The most distinctive residue at this site is a tryptophan, Trp200, which sits on a strand of the target with its broad aromatic side chain open to a binder. Around it lie Val135, Met137, Ile142 and Pro144, all greasy, while Ser133, His147, Asp202 and the positively charged Arg131 add polar and charged spots. A binder here has to cover an oily surface without mishandling the charges at its edges.

The target is the HutD protein, possibly one domain of it: MSPPVRFSFDSLPVSRWRNGGGETREIVSWPADELLPAHSGPLPALDDFAWRASIATIDRDGGFSSFPGVDRVITLLEGNGVVLHGANGVAHSLTRTGEPYAFAGEESVTAVLAGGASRDFNIMTRRLDWRASVVRMDHEFILPAVHSGVLYVLAGTWRLGNDDQAKDDKPLAARDGCWWHHLPSPLRLRPLAPESLLLWADISAL

The binder is a nanobody, a single antibody domain that makes much of its contact through three loops, CDR1, CDR2 and CDR3. The starting sequence was: EVQLVESGGGLVQAGGSLRLSCVASGIIDKNSIRAWYRQPPGNERDWVATIYRGSTYYADSVKGRFTVSRDNAKNTLYLQMNSLEPEDTATYYCWDQRLNIWGQGTLVTVSS

In silico complex, binder last:
Amino acid sequence: MSPPVRFSFDSLPVSRWRNGGGETREIVSWPADELLPAHSGPLPALDDFAWRASIATIDRDGGFSSFPGVDRVITLLEGNGVVLHGANGVAHSLTRTGEPYAFAGEESVTAVLAGGASRDFNIMTRRLDWRASVVRMDHEFILPAVHSGVLYVLAGTWRLGNDDQAKDDKPLAARDGCWWHHLPSPLRLRPLAPESLLLWADISAL
Amino acid sequence: EVQLVESGGGLVQAGGSLRLSCVASGIIDKNSIRAWYRQPPGNERDWVATIYRGSTYYADSVKGRFTVSRDNAKNTLYLQMNSLEPEDTATYYCWDQRLNIWGQGTLVTVSS
């Protein structure tokens, strides 16, 4: 099994939305070997993923694409956020950095910017086969073996892995992250500075 | 809303044992990751032990002395602490990963 795949926000591939209202940076779409049709709207329309992680930048009010049979978790990373309007007048203010919000992918949702562009972390899972939770962490924790997941650093610095730093990669800093599928052995995450925060998307098969 | 309540703390002499319990007031996902943390007086909160289904994980400082377990039917997480040392003195907290909730803590004092 490979170690977790590291990424940084600035090196992620960018897809601009056809409607001009934003862009998507893809972190991972598992499994990644499928050919997919072209998409439009705020997020890519993918039919064959099991689970997927991305970062959206929303520049304009607008509707979200529908993903039937998919559960979604959206978490504010940067900016003043959005108000998410669902059917029947239900609304959720996604304005607190690092606070996740779960919703069904088939729900008709419109985002209204609260002030300037909103940058948001998105996790999607096929509802019948996969489950995800997103948690904001500020303390040491263990990633269990066999799980899949994504880490994204909001603030500070974090050490991933064993205590022997002579062989380890450098710490993850703000806007760095990593992802994995079926972690081969447990890994420790430790904050290295005061006020360190990260998002942990924990993804598991049903 | 689900609440976590720890109990079983107290004063114990070095070499002694205690068993902590953490009872949830509502449904806990059987597949949630559950953990114990501790906060020594004047220090940061430290990780102690984690349980996920049948797999358990321990900080080096407690390995071999502490055992974490769970009883899903009773919505209860346990920490068996043996061979206690003065350095184990702390407020012990339980945590549920999927709900991201903490208990209020139970104080353990180990006297020499």

Residues are numbered sequentially along each chain, not by an antibody numbering scheme. In the starting model, CDR1 contributed Asp29 and Ile33, CDR2 contributed Tyr52 and Tyr57, and CDR3 contributed Trp95, Gln97, Arg98 and Asn100. Every structure and every change in binding described here was computed; none was measured at the bench.

Each step below tried one or more replacements on the template, meaning the best design so far. Before reading on, try to guess how each one fared.

## Step 1: Asp29Glu, Tyr52Phe and Tyr58Leu

As a result of Asp29Glu, Tyr52Phe and Tyr58Leu together, predicted affinity toward the target was lost, and the template stayed as it was. In the template, Asp29 formed a salt bridge with the target's Arg131, and Tyr52 both touched and hydrogen-bonded to the target's His147. Tyr58 had no steady contact. The variant's own placement was uncertain, so its new contacts can't be read. Glutamate keeps the negative charge but is longer, which may have upset the pairing with Arg131.

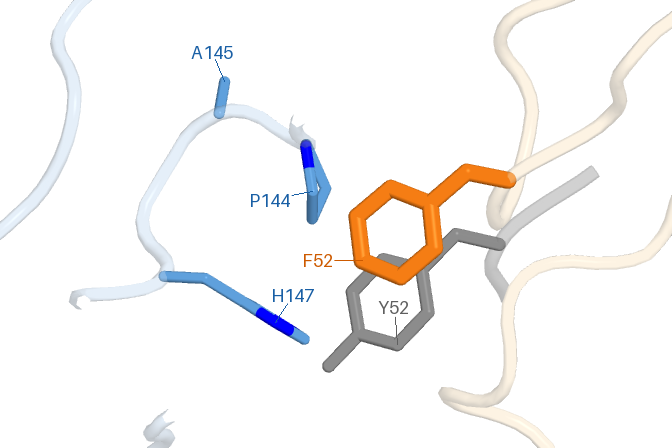
Tyr52Phe in close-up, with the old side chain in gray, the new one in orange and the target's Pro144, Ala145 and His147 in blue. The close-ups each come from a single predicted structure, whose polar contacts are dashed; the text goes by what most predictions agree on, which may be fewer bonds.

## Step 2: Asp29Phe, Ile33Val and Tyr57Gln

The combined Asp29Phe, Ile33Val and Tyr57Gln substitution was predicted to reduce affinity for the target by a large margin, so it was dropped. Ile33 had rested against the target's Pro144 and Trp200, and Tyr57 against its Ile142 and Pro186. The model gave no dependable position for the replacements. Glutamine has no aromatic ring and is more polar, so it was probably a poor stand-in for tyrosine on that greasy patch, though the other two changes may have contributed.

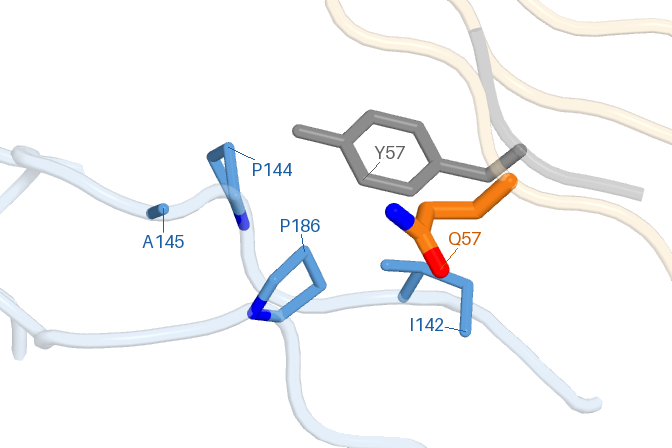
Tyr57Gln in close-up, with the target's Ile142, Pro144, Ala145 and Pro186.

## Step 3: Asp29Gly and Trp95Phe

Scoring of Asp29Gly with Trp95Phe against the target placed the variant far below the template in predicted binding, and the template was kept. Trp95, in CDR3, had covered the target's Met137, while Asp29 held its salt bridge with Arg131. Glycine has no side chain to offer Arg131. Phenylalanine is aromatic but smaller than tryptophan, and it may have left part of the surface uncovered. The model was too unsure of the new pose to show which loss mattered more.

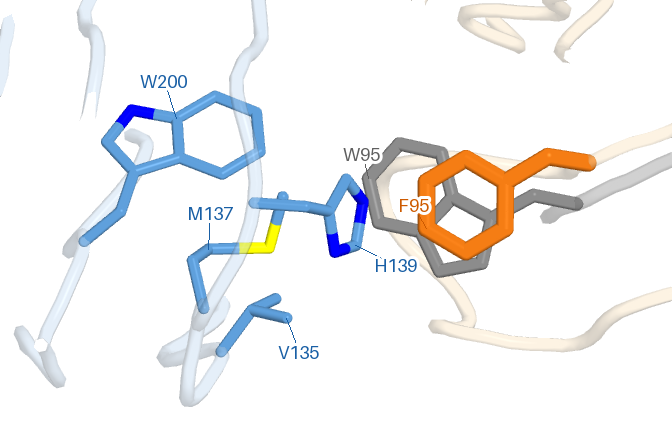
Trp95Phe in close-up, with the target's Val135, Met137, His139 and Trp200.

## Step 4: Asp29Leu and Ile33Thr

Binding-wise, the Asp29Leu and Ile33Thr variant was predicted to be badly impaired, and it was not carried forward. Ile33 sits in CDR1 and lay against the target's Pro144 and Trp200. Threonine is more polar than isoleucine, so it was likely a weaker partner for those two residues. Leucine at position 29 also gave up the charge that had faced Arg131. With no reliable pose for the pair, the two effects can't be separated.

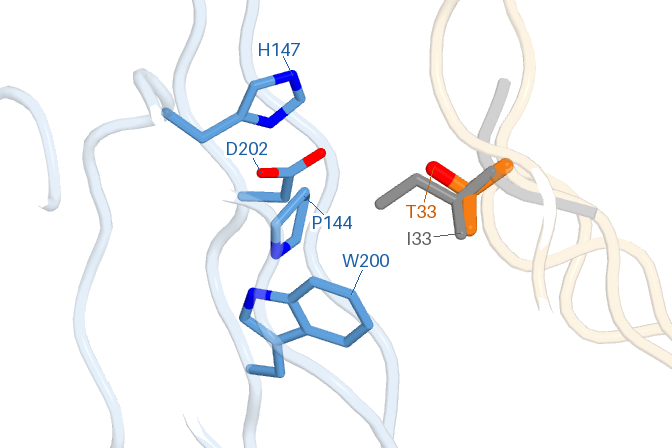
Ile33Thr laid onto the earlier design's pose, with the target's Pro144, His147, Trp200 and Asp202.

## Step 5: Arg98Ser and Asn100Asp

With the binder edited by Arg98Ser and Asn100Asp, it was expected to bind the target more strongly, and this variant became the new template. Arg98, in CDR3, had been pressed close to the target's Arg131, two positive charges side by side. Ser98 made only slight contact with the target's Ser133. Asp100 kept the contact that Asn100 had made with Val135, and Tyr52 now also reached Pro144. Relief of the clash between like charges is the likeliest reason, but neither replacement was tested alone.

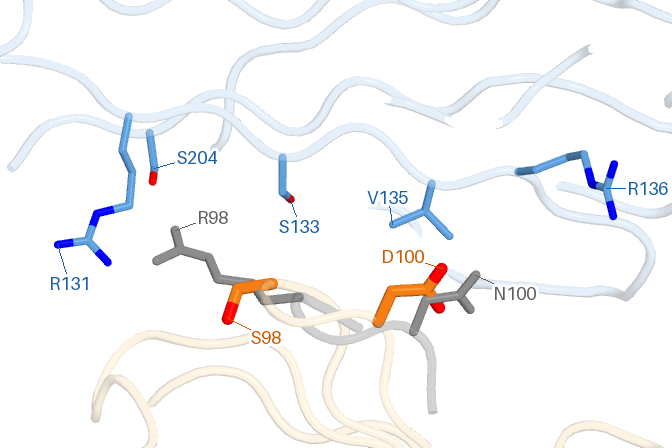
Arg98Ser and Asn100Asp in close-up, with the target's Arg131, Ser133, Val135, Arg136 and Ser204.

## Step 6: Asp29Asn and Gly54Thr

As a result of Asp29Asn and Gly54Thr, much of the predicted affinity toward the target was lost, and the template from step 5 stood. Asparagine is close to aspartate in size but carries no charge, so it couldn't form the salt bridge with the target's Arg131. Gly54, in CDR2, had made no steady contact, yet threonine adds bulk there. The modelled pose was too uncertain to say which replacement did the harm.

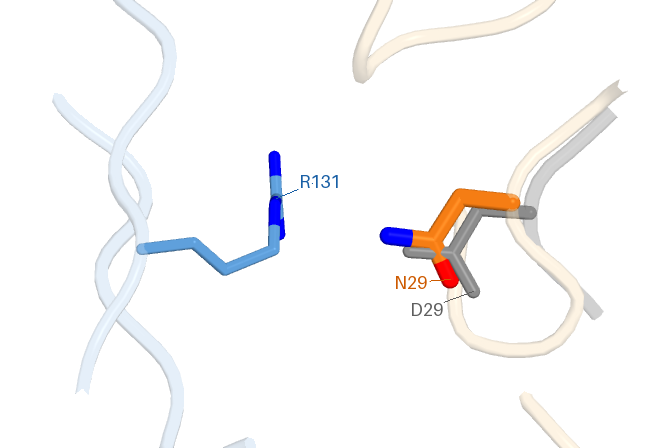
Asp29Asn in close-up, with the target's Arg131.

## Step 7: Ile33Ser, Tyr52Ile and Tyr57Arg

The Ile33Ser, Tyr52Ile and Tyr57Arg substitution was predicted to reduce affinity for the target greatly, and the template didn't change. In the template, Ile33 met the target's Pro144, His147 and Trp200. Tyr52 met Pro144 and His147, with a hydrogen bond to the latter, and Tyr57 covered Ile142, Pro144 and Pro186. The replacements had no trustworthy placement. Putting a small polar serine and a charged arginine against mostly greasy neighbors probably cost more than isoleucine at 52 could repay.

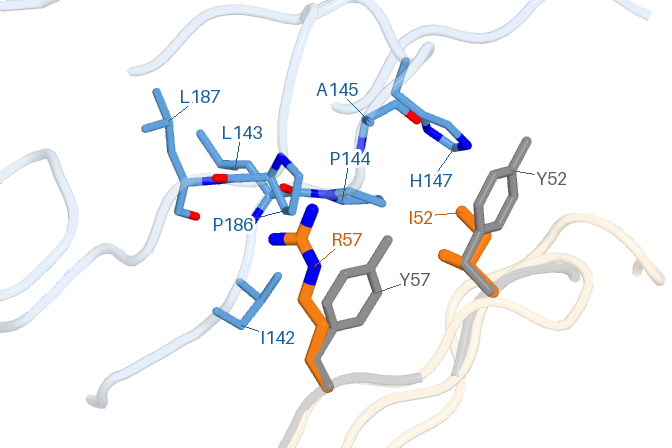
Tyr57Arg and Tyr52Ile laid onto the earlier design's pose, with the target's Ile142, Leu143, Pro144, Ala145, His147, Pro186 and Leu187.

## Step 8: Asp29Leu, Tyr57Ile and Asp100Phe

Scoring of Asp29Leu, Tyr57Ile and Asp100Phe against the target placed the variant far below the template in predicted binding, so it was set aside. Tyr57 had covered the target's Ile142, Pro144 and Pro186, and Asp100 had touched Val135. Isoleucine is greasy but lacks tyrosine's flat ring, so greasiness alone may not be enough at position 57. The two other replacements were just as drastic, and the model couldn't settle where any of the three would lie.

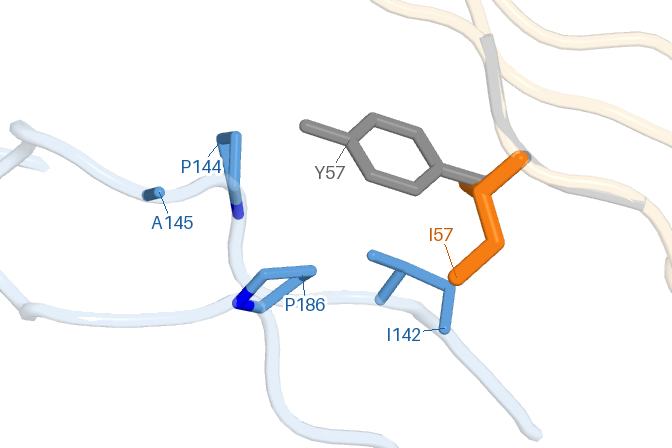
Tyr57Ile laid onto the earlier design's pose, with the target's Ile142, Pro144, Ala145 and Pro186.

## Step 9: Asp29His and Trp95Met

Binding-wise, the Asp29His and Trp95Met variant was predicted to be severely impaired, and the template held its place. Trp95 was now in contact with both Met137 and Trp200 of the target. Methionine is greasy and flexible, but it is smaller than tryptophan and has no ring, so it probably covered less of that pair. Histidine at 29 also replaced the negative partner of Arg131. The new contacts could not be resolved.

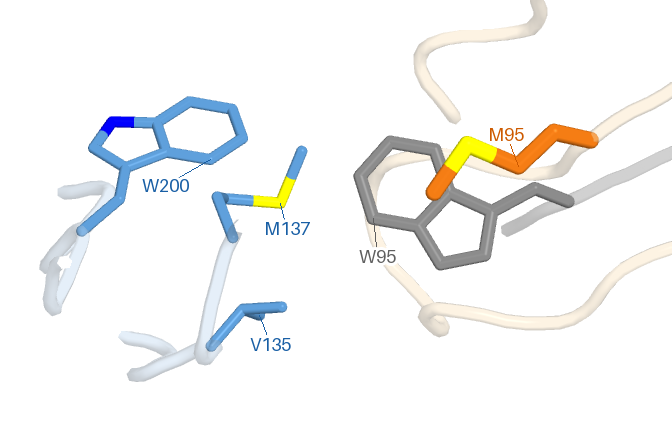
Trp95Met in close-up, with the target's Val135, Met137 and Trp200.

## Step 10: Asp29Gly, Ser98Phe and Asp100Tyr

With the binder edited by Asp29Gly, Ser98Phe and Asp100Tyr, it was expected to bind the target far more weakly, and the edits were discarded. Ser98 had only grazed the target's Ser133, and Asp100 had rested on Val135. Two large aromatic side chains took the place of two small ones in the same stretch of CDR3, and crowding is a reasonable suspicion. Asp29Gly removed the salt bridge partner as well, and no firm pose emerged to settle the matter.

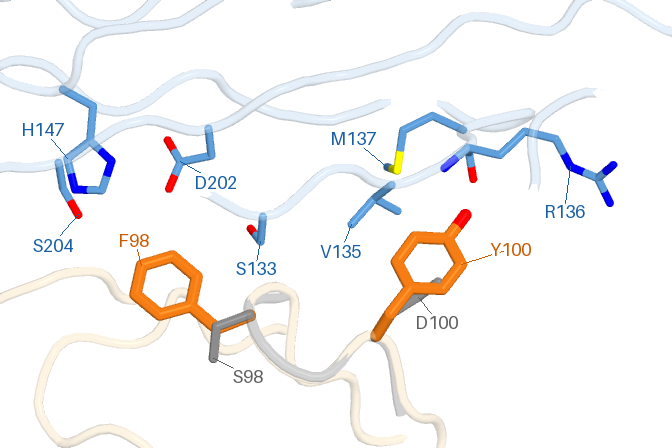
Asp100Tyr and Ser98Phe laid onto the earlier design's pose, with the target's Ser133, Val135, Arg136, Met137, His147, Asp202 and Ser204.

## Step 11: Asp29Tyr, Tyr57Leu and Ser98Thr

As a result of Asp29Tyr, Tyr57Leu and Ser98Thr, a large share of the predicted affinity toward the target was lost, and the template carried on unchanged. Ser98Thr was a modest change at a spot with little contact. Tyr57Leu was a bigger one: leucine is greasy, as the target's Ile142, Pro144 and Pro186 might seem to want, but it has no aromatic ring. That may explain part of the loss. Asp29Tyr also removed a charge, and the variant's position stayed unclear.

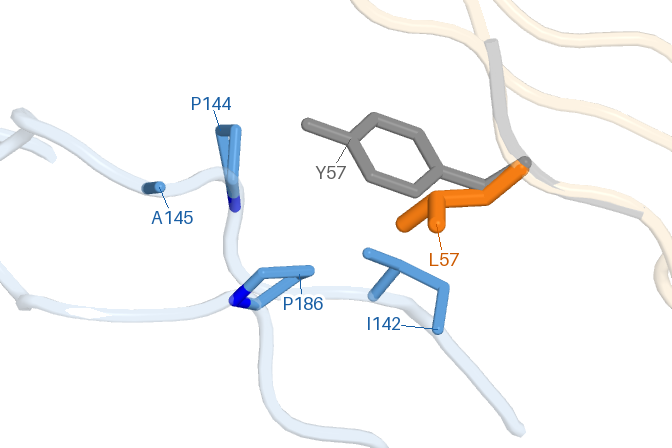
Tyr57Leu laid onto the earlier design's pose, with the target's Ile142, Pro144, Ala145 and Pro186.

## Step 12: Tyr52Phe and Gln97Asp

The Tyr52Phe and Gln97Asp substitution was predicted to reduce affinity for the target sharply, and it went no further. Gln97, in CDR3, had hydrogen-bonded to the target's Ser133 and touched Val135, Trp200 and Asp202. Aspartate would bring a negative charge toward Asp202, which is negative too, so repulsion is a likely contributor. Tyr52Phe removed the hydroxyl group at the other changed position. No convincing pose was available to weigh one against the other.

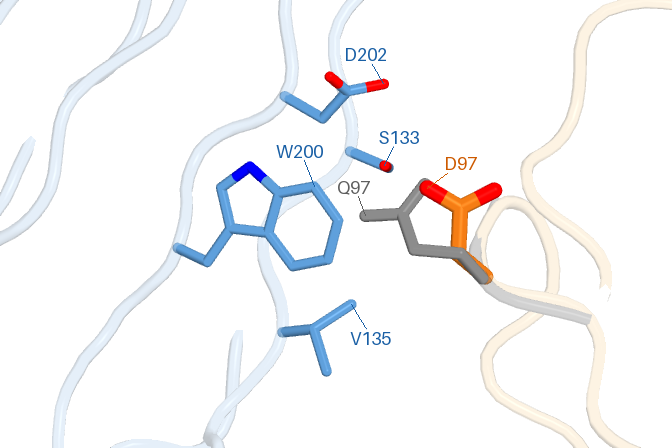
Gln97Asp laid onto the earlier design's pose, with the target's Ser133, Val135, Trp200 and Asp202.

## Step 13: Ile33Phe, Tyr52Gly and Tyr57Trp

Scoring of Ile33Phe, Tyr52Gly and Tyr57Trp against the target placed the variant far below the template in predicted binding, and the template remained. Ile33Phe and Tyr57Trp put larger aromatic side chains at greasy contact points. Tyr52Gly did the opposite, removing the whole side chain that had met the target's Pro144 and His147, which probably left a gap. Whether the larger rings also failed to fit can't be told, since the model never fixed their position.

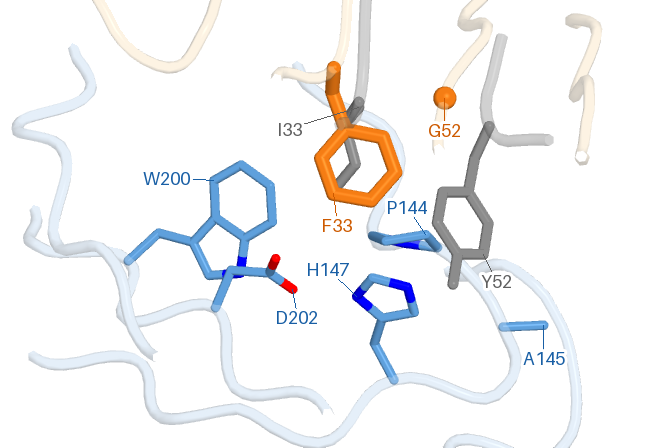
Ile33Phe and Tyr52Gly in close-up, with the target's Pro144, Ala145, His147, Trp200 and Asp202.

## Step 14: Gln97Leu and Asp100Val

Binding-wise, the Gln97Leu and Asp100Val variant was predicted to be heavily impaired, and the template was retained. Gln97 had touched the target's Val135, Trp200 and Asp202 and hydrogen-bonded to Ser133, while Asp100 lay on Val135. Both replacements are greasy, which looks compatible with Val135 and Trp200. The known contacts don't explain why the loss was so large, and the variant's unsettled pose offers no further clue.

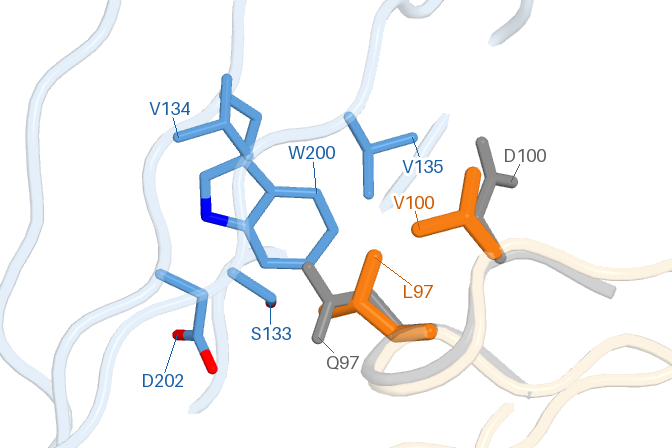
Gln97Leu and Asp100Val laid onto the earlier design's pose, with the target's Ser133, Val134, Val135, Trp200 and Asp202.

## Step 15: Tyr52His, Gln97Trp and Asp100Leu

With the binder edited by Tyr52His, Gln97Trp and Asp100Leu, it was expected to bind the target much less strongly, so the template was left alone. Tryptophan is far bulkier than glutamine, and position 97 was already in contact with Val135, Trp200 and Asp202 of the target, so it may simply not have fitted. Tyr52His and Asp100Leu changed two more contact points at once, and the model could not place the result with any assurance.

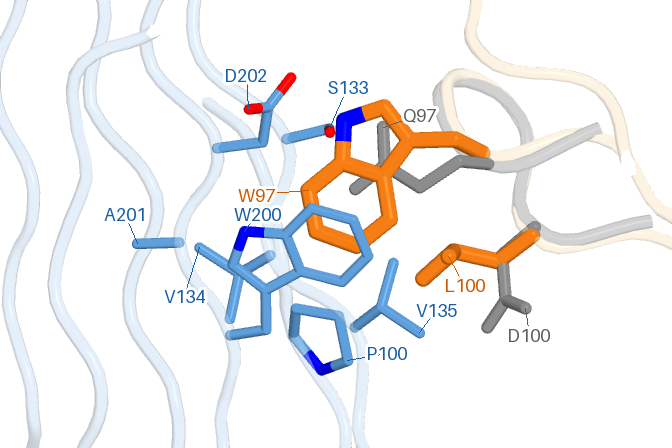
Gln97Trp and Asp100Leu laid onto the earlier design's pose, with the target's Pro100, Ser133, Val134, Val135, Trp200, Ala201 and Asp202.

## Step 16: Trp95Phe and Ser98Asp

As a result of Trp95Phe and Ser98Asp, predicted affinity toward the target was lost by a wide margin, and the template stayed in force. Trp95Phe had been tried before beside a different partner. Here too, the smaller ring probably covered less of the target's Met137 and Trp200. Ser98Asp placed a negative charge in the region of Arg131, but any benefit did not rescue the variant, whose pose remained doubtful.

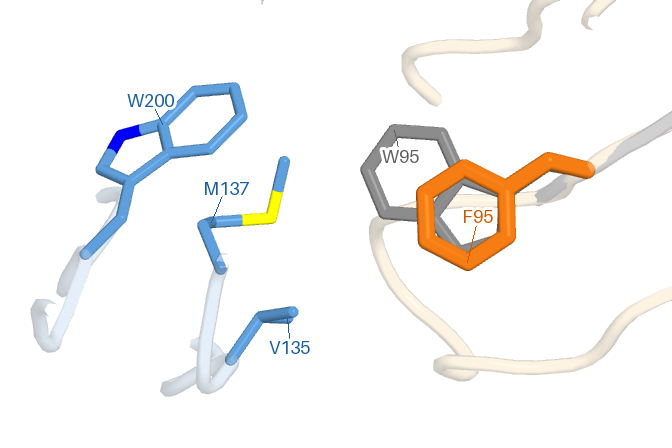
Trp95Phe laid onto the earlier design's pose, with the target's Val135, Met137 and Trp200.

## Step 17: Asp29Asn, Gln97Met and Asp100Asn

The Asp29Asn, Gln97Met and Asp100Asn substitution was predicted to enhance affinity for the target by a large margin, and it became the new template. Met97 kept the contacts with Val135, Trp200 and Asp202 but gave up glutamine's hydrogen bond to Ser133; the backbone of Ser98 now made one instead. Asn29 had only a faint contact with Arg131, and Asn100 still touched Val135. Elsewhere, Tyr57 gained a hydrogen bond to the backbone of Ala145 and Trp95 reached Val135, while Tyr52 lost its hydrogen bond to His147. Methionine's flexible, greasy side chain plausibly suited Val135 and Trp200, but the three replacements came together and can't be credited separately.

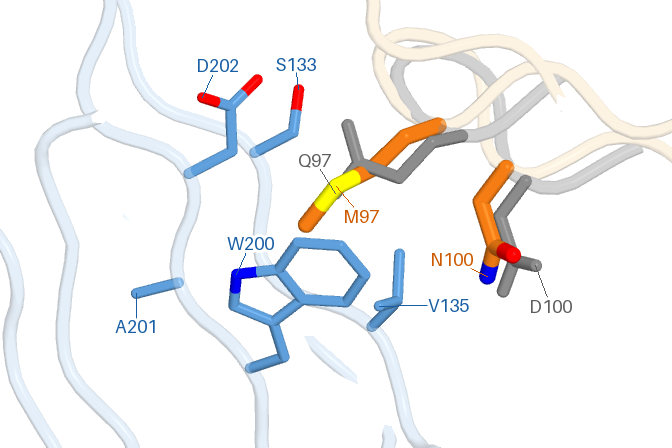
Gln97Met and Asp100Asn in close-up, with the target's Ser133, Val135, Trp200, Ala201 and Asp202.

## The final design

The step 17 variant was the best design overall, predicted to bind far more strongly than the start. It differs from the start at three positions, Asp29Asn, Gln97Met and Arg98Ser, because position 100 went to aspartate and then back to asparagine. Its sequence is: EVQLVESGGGLVQAGGSLRLSCVASGIINKNSIRAWYRQPPGNERDWVATIYRGSTYYADSVKGRFTVSRDNAKNTLYLQMNSLEPEDTATYYCWDMSLNIWGQGTLVTVSS

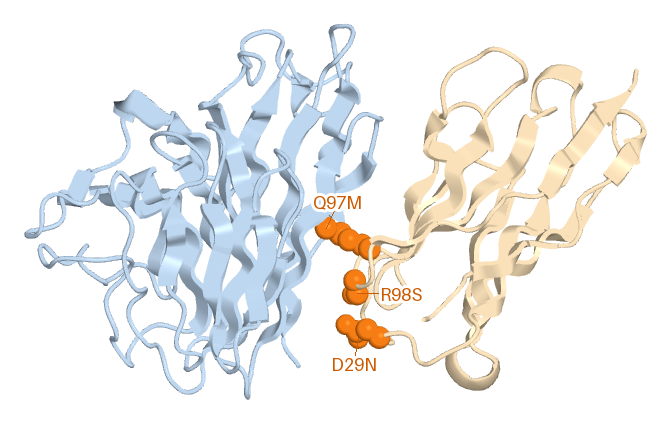
The whole final complex, with the target in pale blue, the binder in pale orange and the side chains that differ from the start as orange spheres.

## What this target wants from a binder

The predictions favor a greasy, largely aromatic core with small, uncharged residues beside it. Trp95 covers Val135, Met137 and Trp200, and every variant with phenylalanine or methionine there fell. Tyr57 covers Ile142, Pro144 and Pro186, and glutamine, arginine, isoleucine, leucine and tryptophan all appeared in losing sets. Ile33 is similar: valine, threonine, serine and phenylalanine never featured in a gain. These losses always came with other replacements, so they are strong hints, not proof.

Tyr52 is also best kept, although its hydrogen bond to His147 seems dispensable, since the best design lacks it. At position 97, a flexible, greasy methionine is favored over aspartate, leucine or tryptophan. The failure of leucine shows that greasiness alone is not a safe guide.

Near Arg131, the predictions favor avoiding a positive charge at position 98, where serine served well. Position 100 did best with small polar residues, and large or greasy ones appeared only in losing sets. The salt bridge from Asp29 looked valuable, yet the best design does without it. Asparagine at 29 sat in one losing set and in the best one, so its partners matter; Gly54Thr is a suspect in that earlier loss.

For a next design, the predictions favor holding Ile33, Tyr52, Tyr57 and Trp95 fixed, keeping negative charge at position 97 away from Asp202, and testing Asp29Asn, Gln97Met and Asp100Asn one at a time to learn which of them matters.